Minibinder design against Methyltransferase type 11

The target was Methyltransferase type 11, with this sequence: MVEIFKTDISTEKEAKKVKRKLENLFPDYKINFDLEDCDNILRLENNYIDISLVISVLTEHKIEWLGD

Starting minibinder: SRVKELKKQFKKDLAEFKKEGGLEKGLSPKEMSKLEERKLLLKEAQEVFAKLESESQIKRAIKNLYIILTEAQGNKHFAAFLRAQIDNLQAALQ

Structure prediction before any mutation:
Amino acid sequence: MVEIFKTDISTEKEAKKVKRKLENLFPDYKINFDLEDCDNILRLENNYIDISLVISVLTEHKIEWLGD
Amino acid sequence: SRVKELKKQFKKDLAEFKKEGGLEKGLSPKEMSKLEERKLLLKEAQEVFAKLESESQIKRAIKNLYIILTEAQGNKHFAAFLRAQIDNLQAALQ
């Protein structure tokens, strides 16, 4: 299961901080940012992903889940 | 239909992509193992458009192209091609 978020997280420094925060909360998630893309993509991969909890962790950022 | 136009534009863009060097553009001879992975990713992108039959599927197609794009970074030519396809689909939602 792979989930994609468009974000406003545009710097490597901030992306690294968010990645570390998500890894601490979700140690089994594979978590990557693609900052080469203009949409600053957050990619999560796991058998199960708690979308609501991920969104709640990132409330200080503008994010858009590309769900369904 | 809008879906038929999107598929036609994809085929045109793919032909231009191949004409301009395709997946091999920017790869050194030493990077040939990366070519096989990229061929699989391109096949997946083609399948996204082959399976697109209605406007209700455009959002899912965009998501699937973003997934492919996150795996294709490192090949600037291929990444630019995928981004253009995402932009075309996003424009169709407007």

Nothing was assayed; all structures and effects on binding were predicted by a model.

The modeled complex suggested that L42M left binding about the same as in the starting design, which served as the reference until a mutant beat it. This position on binder helix 2 made no stable target contact as either leucine or methionine. The replacement was not kept.

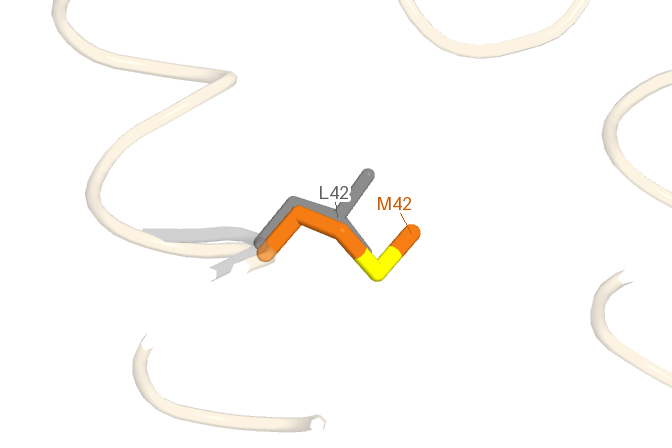
L42M, with no target residue near enough to draw; close-ups show the old side chain in gray, the new one in orange and target residues in blue. In every panel, a dashed line is a polar contact in that particular model; the description keeps to bonds found in a majority of the models.

R60H+K63M was scored next, and the verdict was a large predicted loss. On binder helix 3, R60 had only grazed target D68, while K63 had formed a salt bridge with target E3 and rested against target L66. The mutant could not be placed reliably on the target and was dropped. Removing positive charge beside acidic residues was a plausible cause, though the effects of the two replacements were not separated.

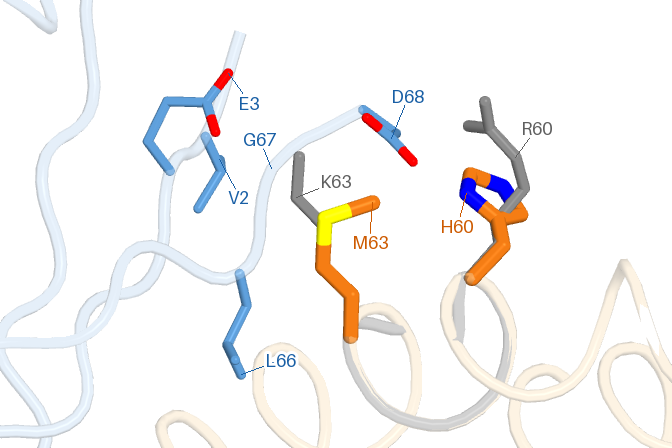
R60H+K63M overlaid on the reference pose, with target V2, E3, L66, G67 and D68.

Binding was evaluated for K63F, which hurt it in the prediction. No dependable pose emerged, and the reference stood. Phenylalanine offered a hydrophobic surface for target L66 but could not pair with target E3, which suggested that the lysine's charge mattered.

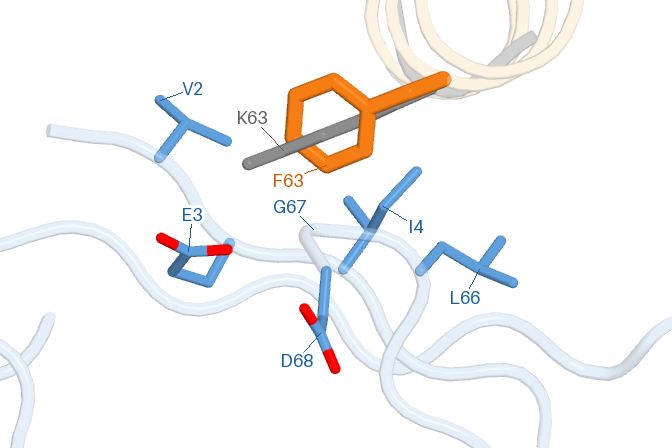
K63F with target V2, E3, I4 and L66 to D68.

K63V amounted to a large downgrade in predicted binding and was discarded. Its placement was also uncertain. Valine lacked both the charge and the reach to engage target E3, and its branched side chain may have suited the binder helix poorly.

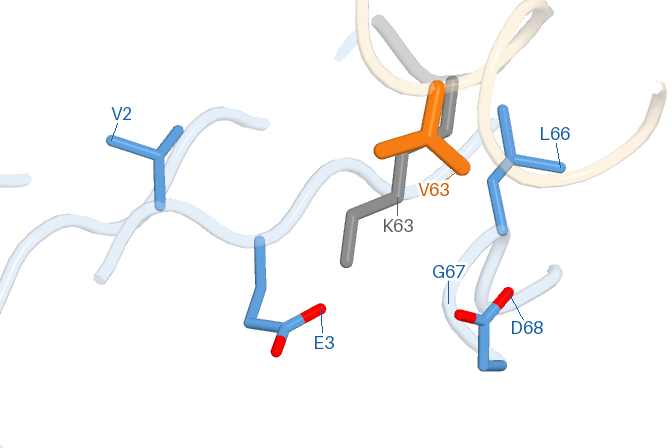
K63V with target V2, E3 and L66 to D68.

Modeling suggested that Q73P loosened binding relative to the reference. From the binder loop after helix 3, Q73 had hydrogen bonded to target D34 and lain against both D34 and E36. Proline could not donate that bond and may have distorted the loop, but there was no trustworthy pose in which to check. Glutamine stayed.

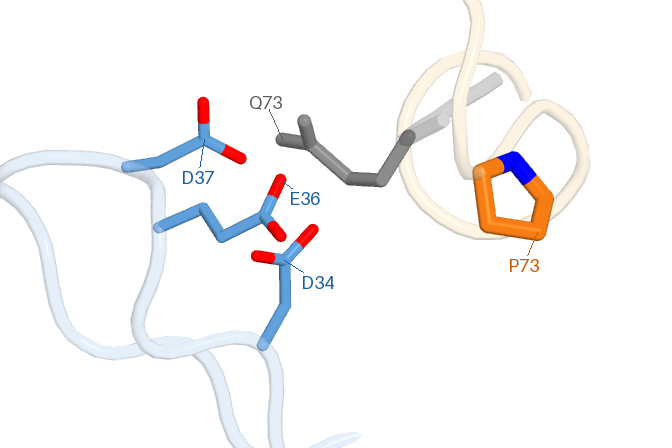
Q73P with target D34, E36 and D37.

For I67M+Q73Y, the computed verdict was a large loss. Binder I67, on helix 3, had nestled against the target's hydrophobic strand residues V2 and I4, and binder Q73 had met target D34 and E36. The mutant had no clear binding mode and was set aside. A more flexible methionine, a bulky tyrosine beside the acids, or both could have been responsible.

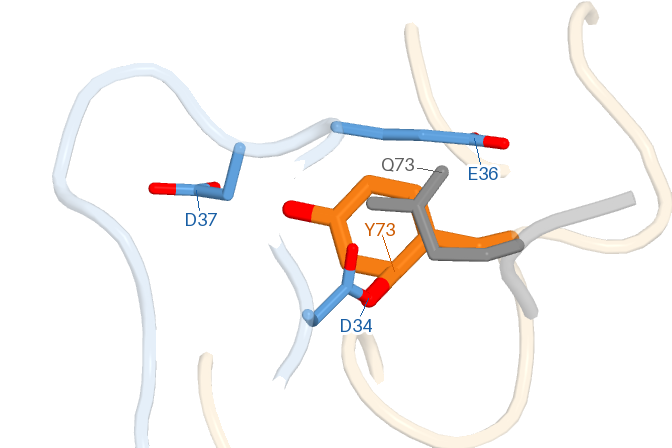
Q73Y with target D34, E36 and D37.

When G26A+I67K was evaluated, it badly hurt predicted binding and was rejected. Binder G26 had sat in a loop without lasting target contact, so the likelier cause was the charge that binder K67 brought toward target V2 and I4. With the new pose uncertain and neither replacement tested alone, an effect on the loop remained possible.

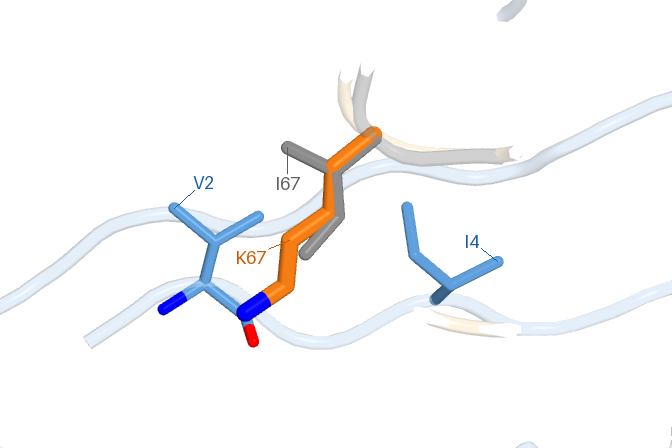
I67K overlaid on the reference pose, with target V2 and I4.

K63E came out as a severe downgrade to modeled binding. The mutant could not be positioned with confidence and was not kept. Glutamate would have turned the attraction to target E3 into repulsion, although the uncharged replacements had also lost, so the missing salt bridge was the simplest shared explanation.

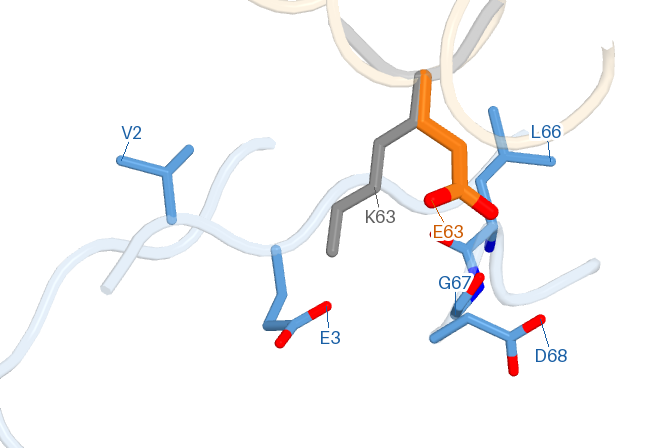
K63E overlaid on the reference pose, with target V2, E3 and L66 to D68.

The modeled complex indicated that Y66F+Q90R weakened binding. Y66, on binder helix 3, had contacted target I4, K6, D39, I41 and L66, with a hydrogen bond to D39. Lacking the hydroxyl, F66 kept the three hydrophobic partners and touched target D37, but lost K6 and D39. On binder helix 4, Q90 had only brushed target K6 and D39, whereas R90 formed salt bridges with target D37 and D39 and lay against C38.

Elsewhere, binder K59 and R83 gained salt bridges to target E64 and D34 respectively, and binder K63 reached target I4. However, binder T70 lost its hydrogen bond to target R43, and binder Q73 let go of target D34. The added salt bridges apparently did not make up for the lost contacts. Neither replacement could be blamed individually, and neither was kept.

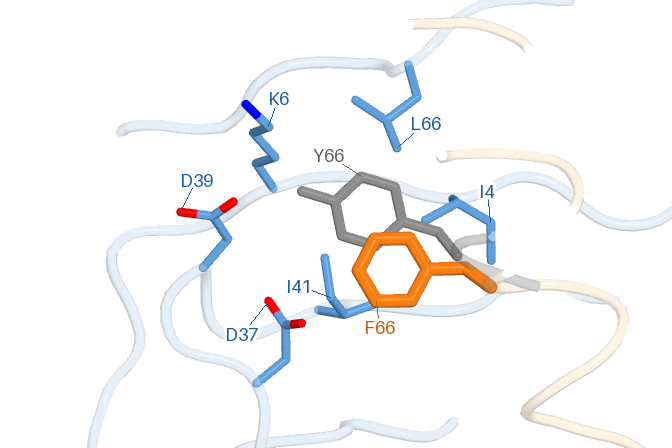
Y66F with target I4, K6, D37, D39, I41 and L66.

Scoring R83N returned a predicted loss. R83, on binder helix 4, had made salt bridges with both D37 and D39 in the target's acidic loop. The mutant gave no reliable pose, probably because a short, neutral asparagine could replace neither bridge. Arginine was retained.

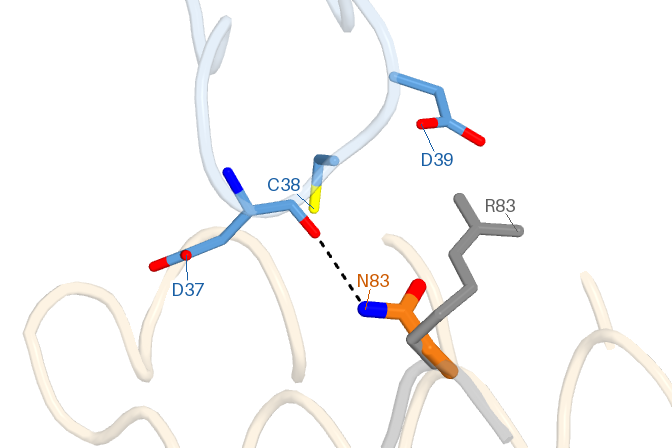
R83N with target D37, C38 and D39.

Binding was computed for K63G+Y66Q, which hurt it greatly. The pair removed both the binder lysine that paired with target E3 and the aromatic ring that covered target I4, I41 and L66. Glycine may also have destabilized binder helix 3. No convincing complex was obtained, and the reference was unchanged.

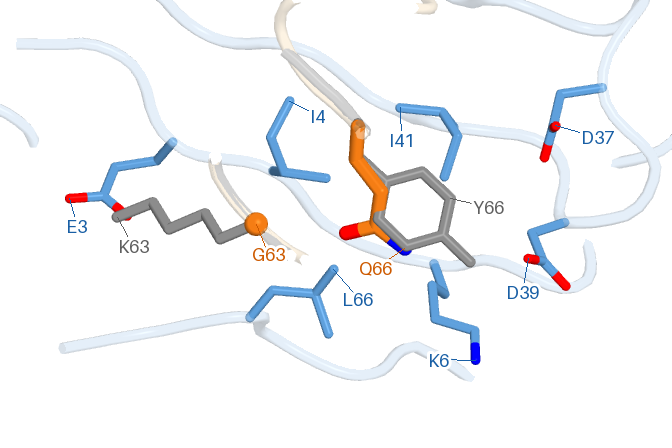
K63G+Y66Q overlaid on the reference pose, with target E3, I4, K6, D37, D39, I41 and L66.

I67W+L69K counted as a downgrade to predicted binding. On binder helix 3, W67 kept contact with target V2 but traded I4 for R43. Binder L69 had scarcely reached target D34 and D37, while K69 formed salt bridges with both. Binder K59, K63 and T70 gained contact with target D68, I4 and D34 respectively. Against that, binder Y66 no longer packed against target D39, and the hydrogen bonds from binder T70 to target R43 and from binder Q73 to target D34 disappeared. The bulky tryptophan may have shifted the helix, though it was not tested alone. Both replacements were dropped.

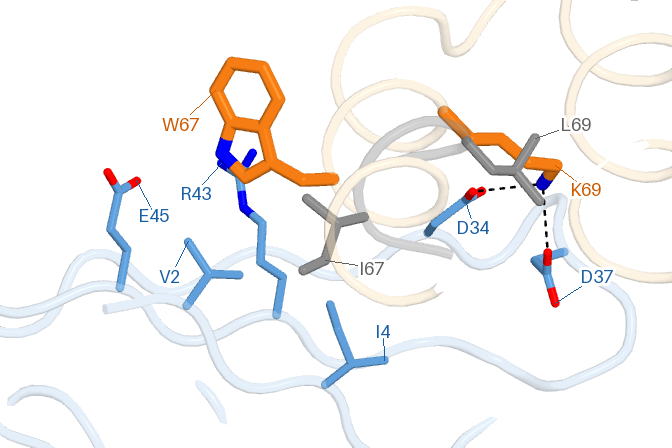
I67W+L69K with target V2, I4, D34, D37, R43 and E45.

The model suggested that Q73K tightened binding. The binder loop gave up glutamine's contacts with target D34 and E36, and the lysine instead hydrogen bonded to the backbone of target F33. Positive charge near the acidic loop may also have helped, although K73 showed no salt bridge. This mutant became the reference.

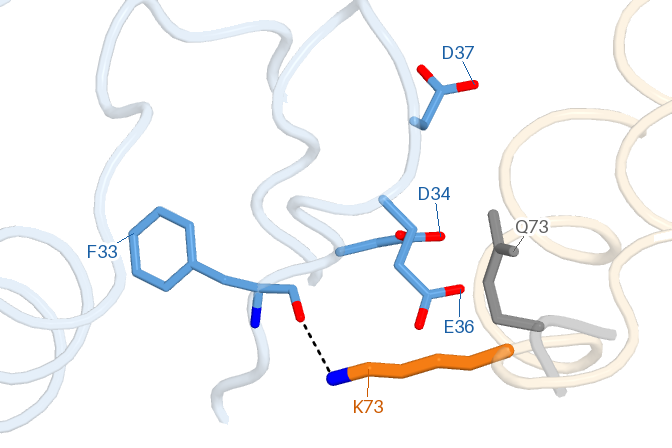
Q73K with target F33, D34, E36 and D37.

S28T was scored against the new reference, and the predicted verdict was neutral. Neither serine nor threonine at this binder loop position engaged the target consistently. The replacement was not carried forward.

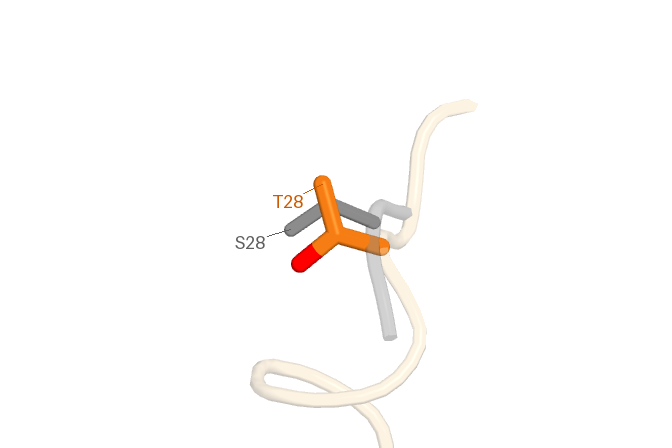
S28T, with no target residue near enough to draw.

Binding was evaluated for K76P+A79R, which helped it greatly in the prediction. Both positions lay on binder helix 4, and neither had made a stable target contact. P76 still made none, but R79 reached target D34 and E36 and formed salt bridges with both. Engaging the two acids that binder Q73 had once touched seemed the likeliest source of the gain, although proline might have contributed by shaping the start of the helix. Both replacements joined Q73K in the reference.

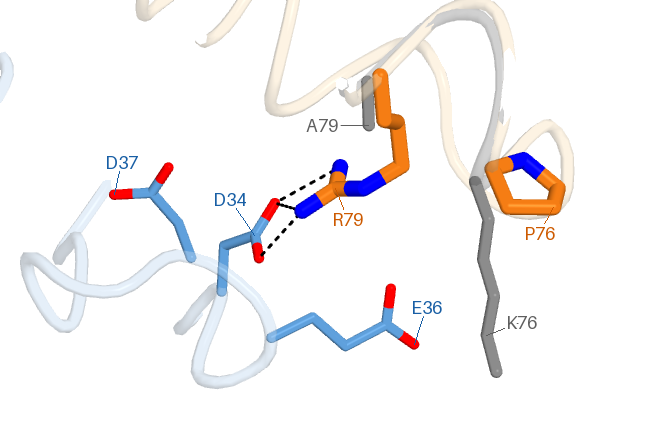
K76P+A79R with target D34, E36 and D37.

K30E was best thought of as neutral for predicted binding. This position on binder helix 2 had no persistent target contact before or after, which probably explained why reversing its charge mattered so little. The reference kept its lysine.

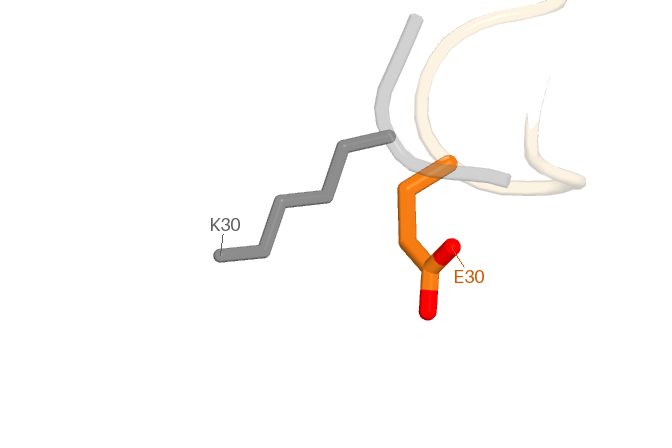
K30E, with no target residue near enough to draw.

The best design overall carried Q73K+K76P+A79R, had a confidently modeled interface, and was predicted to bind far better than the start. Its sequence was: SRVKELKKQFKKDLAEFKKEGGLEKGLSPKEMSKLEERKLLLKEAQEVFAKLESESQIKRAIKNLYIILTEAKGNPHFRAFLRAQIDNLQAALQ

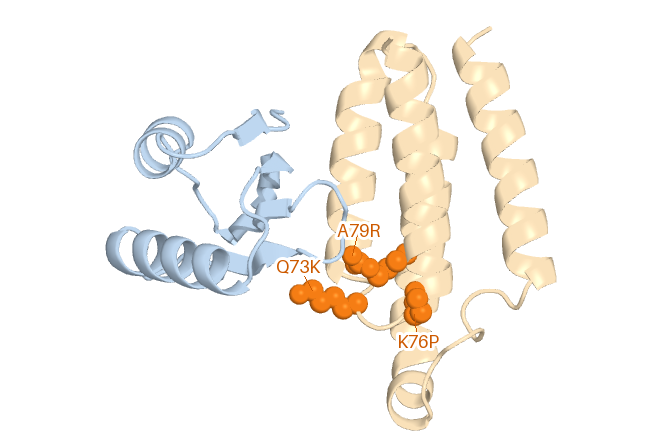
The whole final complex, with the target in pale blue, the binder in pale orange and the side chains that differ from the start as orange spheres.

The predictions favored a binder that covered the target's hydrophobic strand residues with helix 3 and matched the charges around them. At the center, they favored tyrosine at binder position 66, with its ring on target I4, I41 and L66 and its hydrogen bond to D39, and isoleucine at 67 against target V2 and I4. Binder position 63 did best as lysine, paired with target E3. Binder T70 and E71, never varied, held target R43 through a hydrogen bond and a salt bridge. At the edges of the final interface, binder R60 bonded to the backbone of target D68 and binder L69 leaned on target D37.

Facing the target's acidic loop, the predictions favored long, positive side chains: binder R79, introduced together with P76, for target D34 and E36, and binder R83 for target D37 and D39. Lysine was also preferred at binder position 73, though it had no steady contact in the final complex. The predictions went against mutants that removed the positive charge at binder 63 or 83 or put proline at 73, and against every combination that replaced binder Y66 or I67, even those that added salt bridges. Single replacements away from the interface made little predicted difference.